Mutating a nanobody against a DUF2845 protein

The target is a DUF2845 domain-containing protein from Geobacteraceae, and its sequence may represent just one domain.

Target: MVRKHSLAGALLMISVVTTGHCADDRDSMRCNNYLISIGSTAGELLARCGEPASGSHREQVTIDGTRHYRTMITAEIEDWIYNFGPNQFQYQVTIKNGRVKKIQSLGYGY

Starting nanobody: QVQLVESGGGLVQPGRSLRLSCAASGYTISSKYMAWYRQAPGKQRELVASIFSKGSTFYADSVKGRFTISRDNGKNTVYLQMNSLKPEDTAVYYCNVRYQGYWGQGTQVTVSS

Backbone model:
């Protein structure tokens, strides 16, 4: 006589796909027939890739100087999101003082 | 030769309004990312407002809700409507083609009793 043990409890495994939420640093972003690299001007970015799908502006304030005197240094930072359609990554381009400082690939676009 | 000419500045009392204009010549602005900057004495130049060619806008927190940037591509002109002016808005205001290096010479705005 074999006694069956009933397994009670469906464990709902909520899988967090960590790889799908990470931004990856890149050296460049391709748009059309051009490659935008770290150090490219924002003017070149606009000329080659057009306006971003969205963008934001912020200021980064750094206190520069010694204990004898201090100077506030303000940098203009813009973060632009490019969307190249559902079969390509979106990219976040960080622009500091008019130059591309950082390029990050995001998830697929729309 | 590219030229941006600001106008509409002046001396006004707090709470009043001004409309700045930036007329471009030698350069077509209809496809350009345009901005207004300001600089008060002893301070760094700061972004006030910007407008993409398709009409999306940005405003600095200090002016949001009071200032409006707009463009008239037929007149090759960008505007800054400044309402509810405060003494801290006192500055020279500059028109600029963002990231292209073209600047106007500025127009003085003074808000004072």
């Amino acid at each position: 006589m074999v006694r069956k043990h009933s397994l009670a409890g469906a464990l709902l495994m909520i899988s967090v796909v960590t790889t799908g939420h990470c931004a990856d640093d890149r050296d460049s972003m391709r748009c059309n027939n051009y490659l935008i690299s770290i150090g490219s001007t924002a003017g070149e970015l606009l000329a080659r890739c057009g306006e971003p799908a969205s963008g934001s502006h912020r200021e980064q304030v750094t206190i520069d100087g010694t204990r004898h005197y201090r100077t506030m240094i303000t940098a203009e930072i813009e973060d632009w999101i490019y969307n190249f359609g559902p079969n390509q990554f979106q990219y976040q381009v960080t622009i500091k003082n008019g130059r591309v400082k950082k390029i990050q690939s995001l998830g697929y676009g729309y | 030769q590219v030229q941006l000419v600001e106008s509409g500045g002046g001396l006004v009392q707090p709470g009043r309004s001004l409309r700045l204009s930036c007329a471009a010549s030698g350069y077509t602005i209809s496809s350009k990312y345009m901005a207004w900057y300001r600089q008060a004495p002893g301070k760094q130049r700061e972004l006030v407002a910007s407008i993409f060619s398709k009409g999306s806008t940005f405003y600095a927190d200090s002016v949001k809700g009071r200032f409006t940037i707009s463009r008239d591509n037929g007149k090759n002109t960008v505007y800054l409507q400044m309402n509810s002016l405060k003494p801290e808005d006192t500055a020279v205001y500059y028109c600029n083609v963002r990231y292209q290096g073209y600047w106007g010479q500025g127009t003085q705005v003074t808000v004072s009793s």

The site combines a helical patch (A42, G43, L46), a loop (E51, P52) and strand residues (H57, E76, E78, W80), placing acidic side chains among nonpolar ones. Numbering runs sequentially along each chain and follows no antibody scheme. All structures and outcomes here are computed, and none has been checked by experiment. Each variant mutates the best design so far and is compared with it.

Problem. In the binder's CDR2, F52 rests against the target's E51 and P52. What does F52V do?

Solution. It brings a large predicted loss, with no reliable binding pose, so F52 stays. Valine probably cannot replace the broad face that a ring offers to proline.

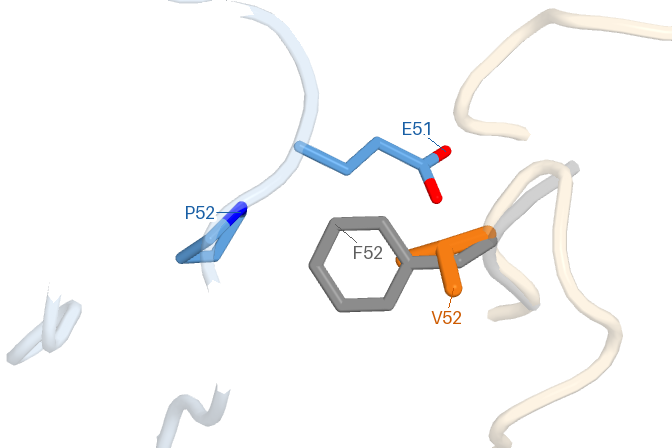
F52V, laid onto the earlier design's pose, near the target's E51 and P52, with the old side chain gray, the new one orange and target residues blue. These views use one predicted model apiece and draw its polar contacts as dashes; only those that persist from model to model count as bonds in the text.

Problem. How does F52W change that same contact with the target's E51 and P52?

Solution. The modelled interaction gets stronger, and W52 is carried forward. Tryptophan keeps both contacts and reaches the target's L46 and W80, while the binder's Y99 gains contact with the target's I95. The larger ring seems to bridge the loop and the neighboring nonpolar surface.

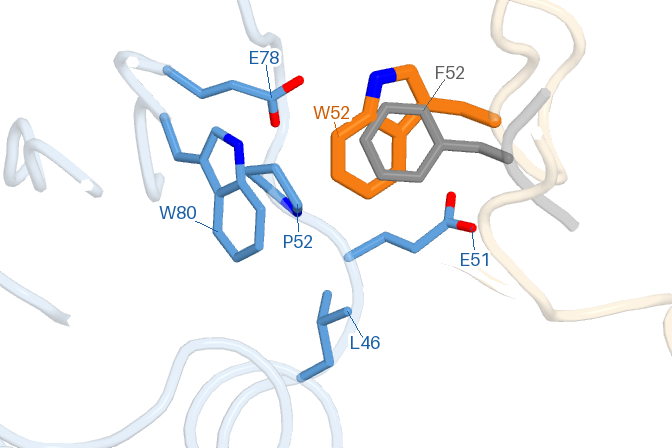
F52W with the target's L46, E51, P52, E78 and W80.

Problem. The binder's K54, also in CDR2, only grazes the target's E51. What follows from K54S?

Solution. The variant comes out behind in the prediction and is dropped. Serine grazes E51 too, but the binder's Y33 and Y99 lose packing against the target's E78 and I95, respectively. A longer side chain may help seat the loop, though the local contacts do not explain the loss.

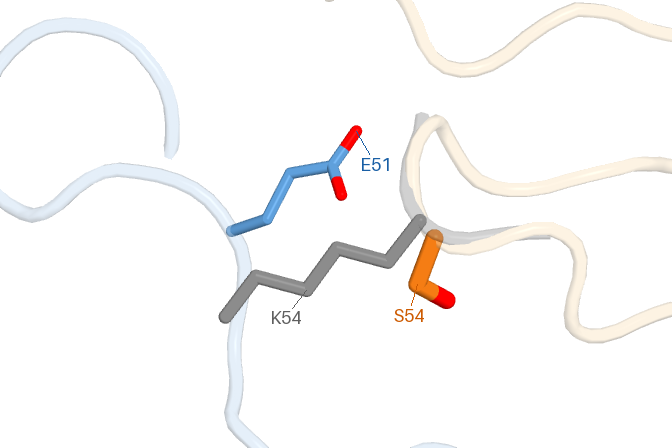
K54S beside the target's E51.

Problem. In CDR1, the binder's Y33 hydrogen-bonds to the target's E78 and lies against E78 and W80. What happens with Y33P?

Solution. The prediction is about level, and Y33 stays. Proline touches the target's L46 instead. The binder's R98 gains a hydrogen bond to the target's H57, its Y37 loses one to E76, and its Y99 loses contact with I95 and G98. These shifts may roughly cancel.

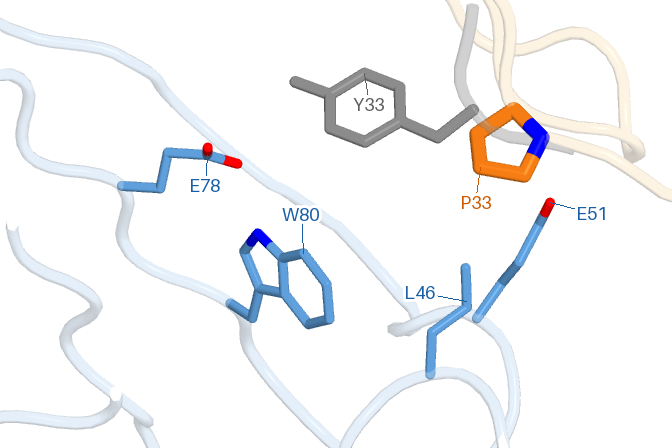
Y33P with the target's L46, E51, E78 and W80.

Problem. In CDR3, the binder's Y99 nestles among the target's A42, L46, E78, W80, I95 and G98 and hydrogen-bonds to E78. How does Y99W fare?

Solution. The modelled interaction gets much weaker, leaving no trustworthy pose, and Y99 is kept. Tryptophan is bulkier and lacks the hydroxyl, and either difference could matter in this pocket.

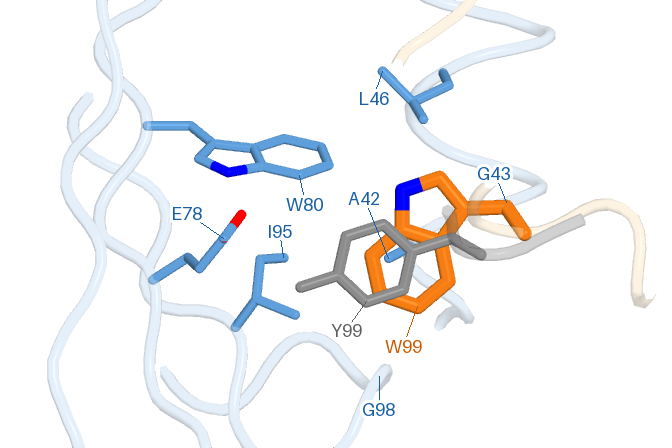
Y99W, laid onto the earlier design's pose, among the target's A42, L46, E78, W80, I95 and G98.

Problem. The binder's F58, in CDR2, leans on the target's H57. What is the effect of F58H?

Solution. The result is a predicted gain, and H58 joins W52 in the best design so far. Histidine keeps the contact, while the binder's framework L47 loses its own with H57. A smaller, more polar ring may suit this neighbor, but no new contact accounts for the gain.

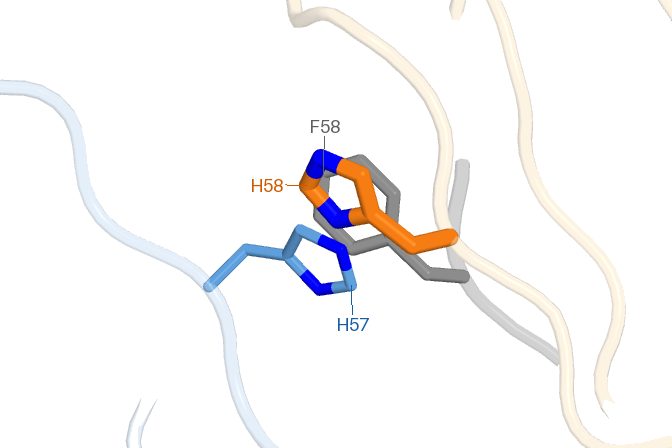
F58H against the target's H57.

Problem. The binder's Y99 fills the pocket by the target's L46 and W80 and hydrogen-bonds to E78. Where does Y99F leave the design?

Solution. It falls far behind in the prediction, without a dependable pose, and is discarded. Only the hydroxyl has been removed, which suggests that its bond to the target's E78 is central.

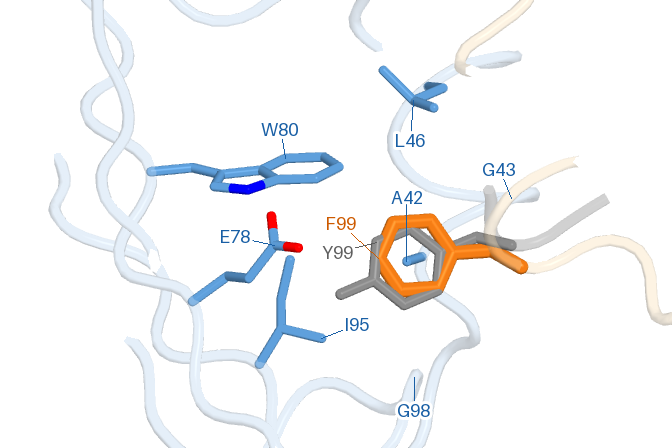
Y99F among the target's A42, L46, E78, W80, I95 and G98.

Problem. The binder's Y33 now hydrogen-bonds to the target's H57 as well as E78, and still touches W80. What does Y33W do?

Solution. A large predicted loss follows, with no convincing placement, so Y33 remains. Since proline was tolerated, lost hydrogen bonds seem an incomplete explanation, and the bigger ring may crowd the site.

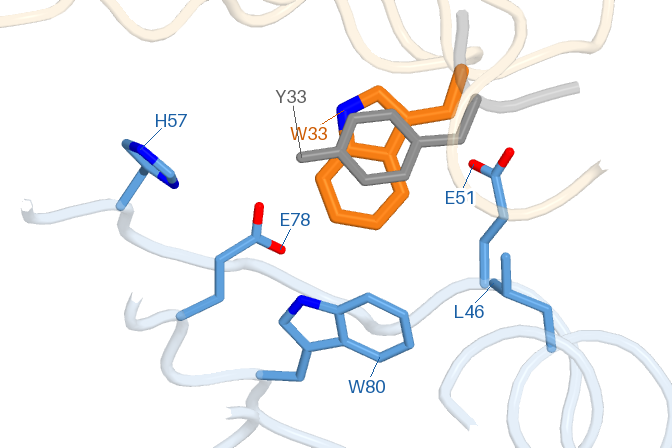
Y33W with the target's H57, E78 and W80.

Problem. The binder's W52 spans the target's L46, E51, P52 and W80. What comes of W52I?

Solution. The modelled interaction weakens sharply and the pose becomes uncertain, so W52 stays. Isoleucine, like valine, is nonpolar but branched, which suggests that this surface needs a flat ring.

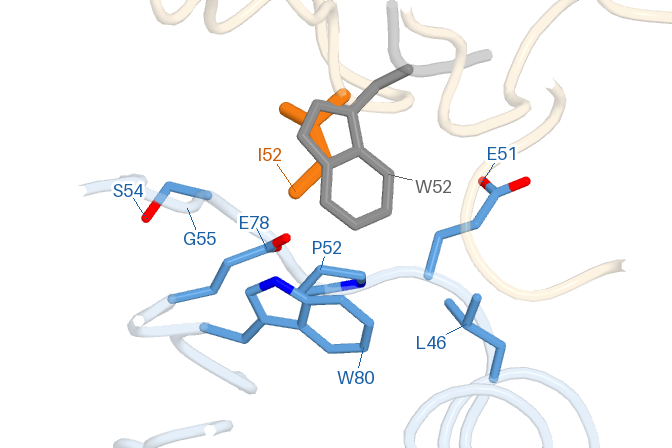
W52I with the target's L46, E51, P52 and W80.

Problem. The binder's Y33 sits by the target's H57, E78 and W80. How does Y33R compare?

Solution. This variant lands far behind in the prediction, with no settled pose, and is set aside. Arginine could in principle pair with E78, but its long, flexible chain may fit the space poorly.

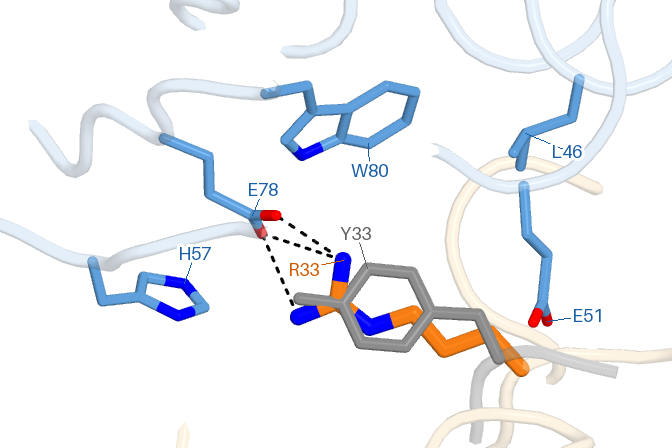
Y33R with the target's H57, E78 and W80.

Problem. In CDR2, the binder's S53 hydrogen-bonds to the target's E51 through both backbone and side chain. What does S53T change?

Solution. The modelled interaction gets weaker, and serine is retained. Threonine preserves the bonding, but the binder's Y99 loses contact with the target's L46. The added methyl may nudge the binder out of position.

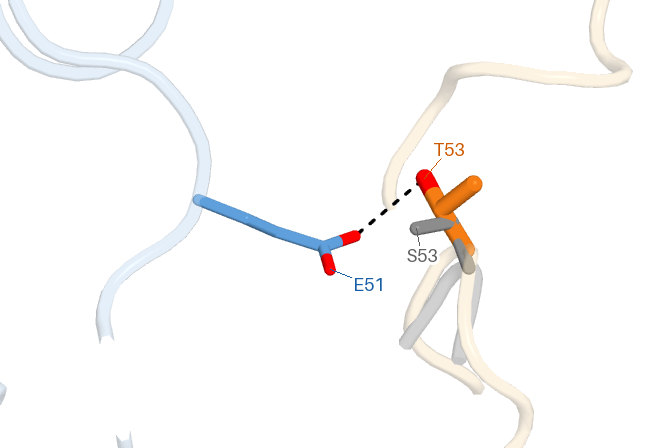
S53T beside the target's E51.

Problem. The binder's S50, in CDR2, makes only glancing contact with the target's H57. What happens with S50F?

Solution. The predicted loss is large, and S50 stays. The new ring and the binder's L47 both meet H57, but the binder's Y33 loses the target's W80 and its W52 loses L46. The bulk apparently gains a local contact by displacing more valuable ones.

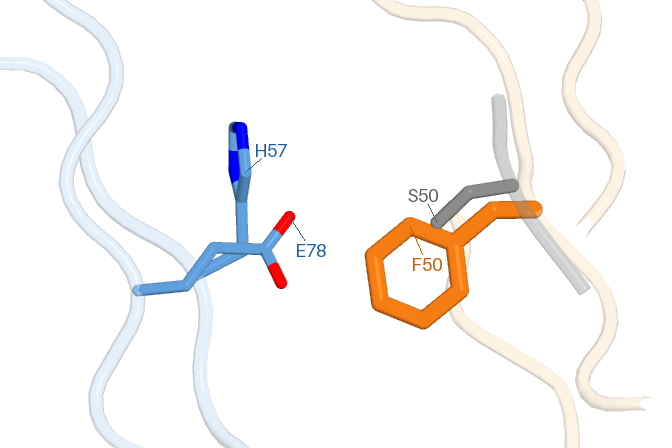
S50F with the target's H57 and E78.

Problem. The binder's Y99 touches the target's nonpolar A42, L46, W80 and I95 while bonding to E78. How does Y99L fare?

Solution. It trails far behind in the prediction, yields no credible pose and is dropped. Leucine has neither ring nor hydroxyl, and together the substitutions here suggest that the pocket needs both.

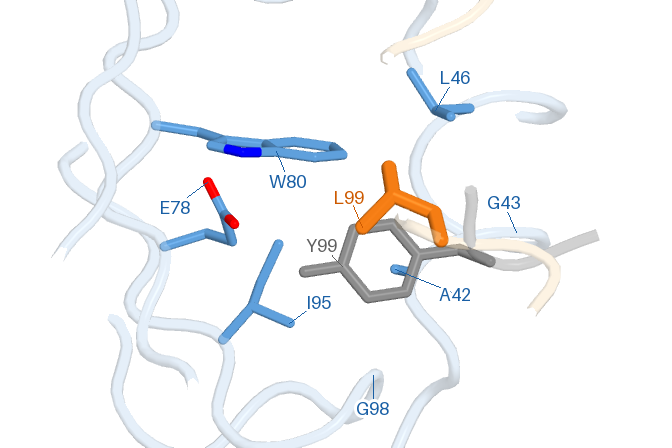
Y99L among the target's A42, L46, E78, W80, I95 and G98.

Problem. In CDR3, the binder's Q100 brushes the target's G43 and L46. What follows from Q100S?

Solution. The prediction hardly moves, and Q100 is kept. Serine makes no lasting contact, and the binder's Y99 loses its touch on L46. Position 100 probably contributes little.

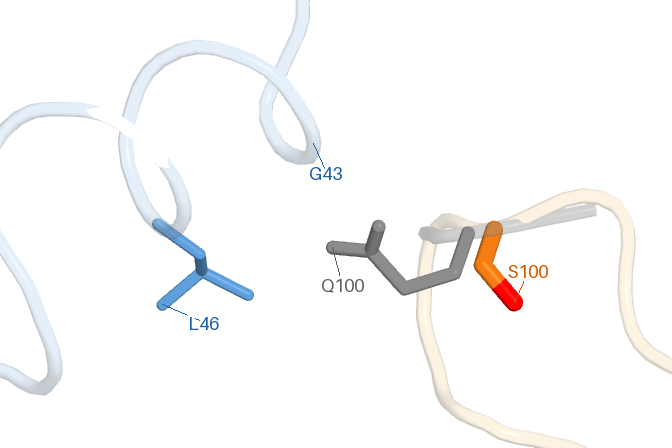
Q100S near the target's G43 and L46.

Problem. The binder's R98, in CDR3, forms salt bridges with the target's E76 and E78 and a hydrogen bond to H57. What does R98K do?

Solution. The variant comes out ahead in the prediction, and K98 is carried forward. Lysine keeps the salt bridges and gives up the bond to H57. Its compact charged tip may fit better between the glutamates, though the contacts alone do not explain the gain.

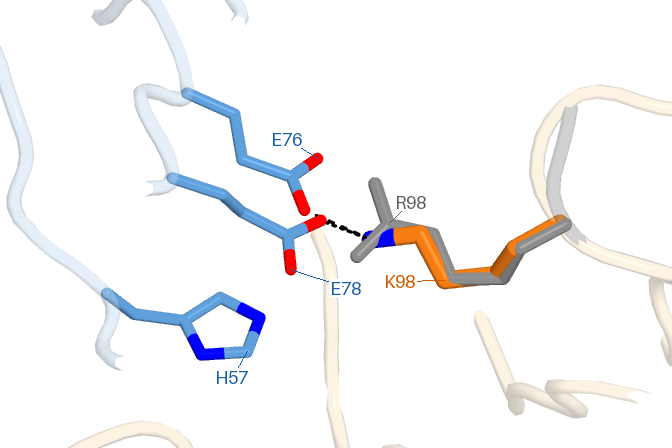
R98K with the target's H57, E76 and E78.

Problem. The binder's Y33 still bonds to the target's H57 and E78 and rests on W80. What is the effect of Y33M?

Solution. The modelled interaction gets much weaker, so Y33 stays. Methionine only skims the target's L46, E51 and W80. The binder's W52 trades the target's L46 for G55, its Y99 loses packing with E78 and I95, and its L47 regains H57. A compact, rigid residue, whether tyrosine or proline, may support the surrounding interface better.

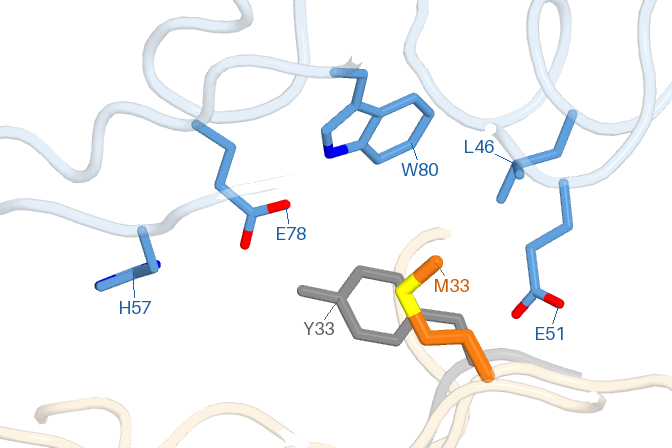
Y33M with the target's L46, E51, H57, E78 and W80.

Problem. The binder's K54 now hydrogen-bonds to the backbone of the target's P52. How does K54R compare?

Solution. The two are about even in the prediction, and K54 remains. Arginine keeps that bond, adds another to the backbone of the target's A53 and forms a salt bridge with E51. If these contacts are exposed to water, they may be worth little.

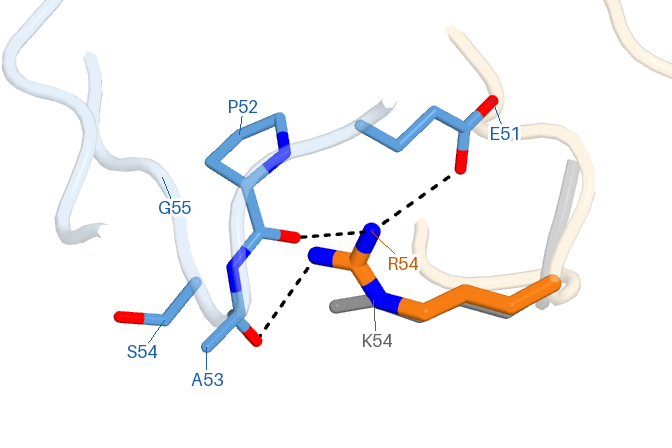
K54R with the target's E51, P52 and A53.

Problem. The binder's W52 covers the target's L46, P52 and W80 as well as the acidic E51. What comes of W52K?

Solution. The outcome is a large predicted loss, with no reliable pose, and W52 is retained. Any attraction to E51 apparently cannot replace an aromatic face on this mostly nonpolar patch.

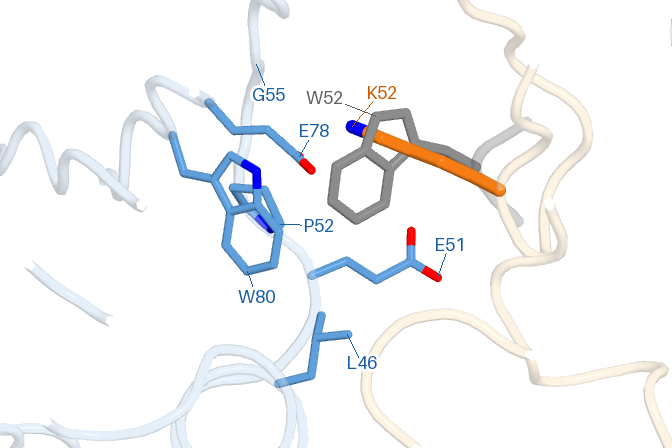
W52K with the target's L46, E51, P52 and W80.

Problem. The binder's K54 reaches the backbone of the target's P52, next to E51. What happens with K54Y?

Solution. The modelled interaction is essentially unchanged, and K54 stays. Tyrosine keeps the backbone bond and lies against E51. With lysine, arginine and tyrosine alike and serine behind, reach seems to matter more than charge.

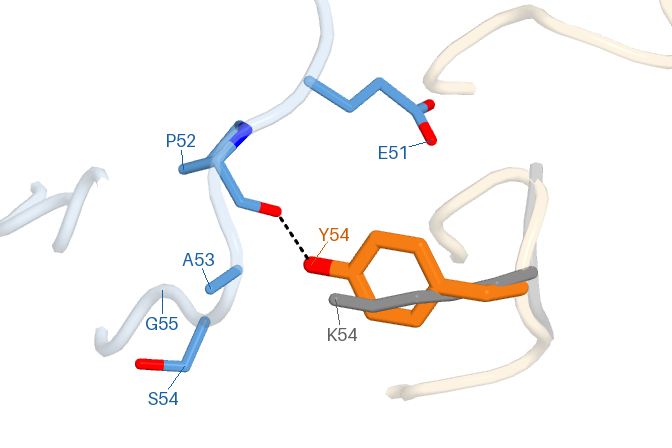
K54Y with the target's E51 and P52.

The best design overall carries F52W, F58H and R98K. It comes out far ahead of the start in the prediction, with a confidently modelled interface.

Final nanobody: QVQLVESGGGLVQPGRSLRLSCAASGYTISSKYMAWYRQAPGKQRELVASIWSKGSTHYADSVKGRFTISRDNGKNTVYLQMNSLKPEDTAVYYCNVKYQGYWGQGTQVTVSS

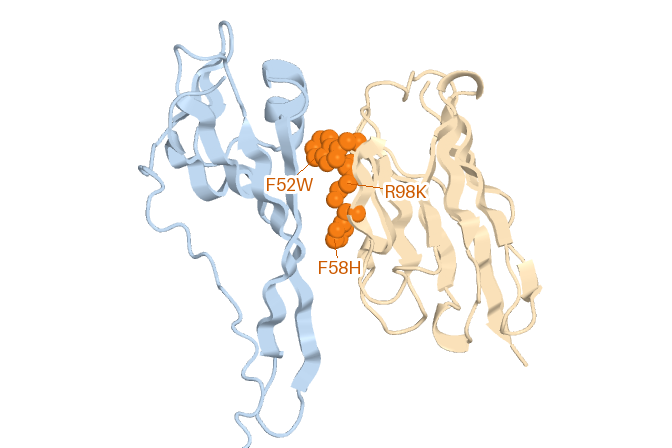
The final complex, with the target pale blue, the binder pale orange and the side chains that differ from the start as orange spheres.

For this target, the predictions favor an interface built on binder positions 99 and 52. Tyrosine at 99 fills the nonpolar pocket and bonds to the target's E78, while tryptophan at 52 covers the target's L46, E51, P52 and W80. Around them, the predictions favor lysine at binder position 98 for the target's E76 and E78, histidine at 58 against H57, and serine at 53 for E51. Tyrosine suits binder position 33, where proline is the only tolerated replacement tried. Position 54 accepts varied long side chains, and 100 appears permissive.

The predictions argue against replacing the binder's Y99, putting a nonaromatic residue at 52, using tryptophan, arginine or methionine at 33, adding bulk at 50 or 53, and shortening 54 to serine.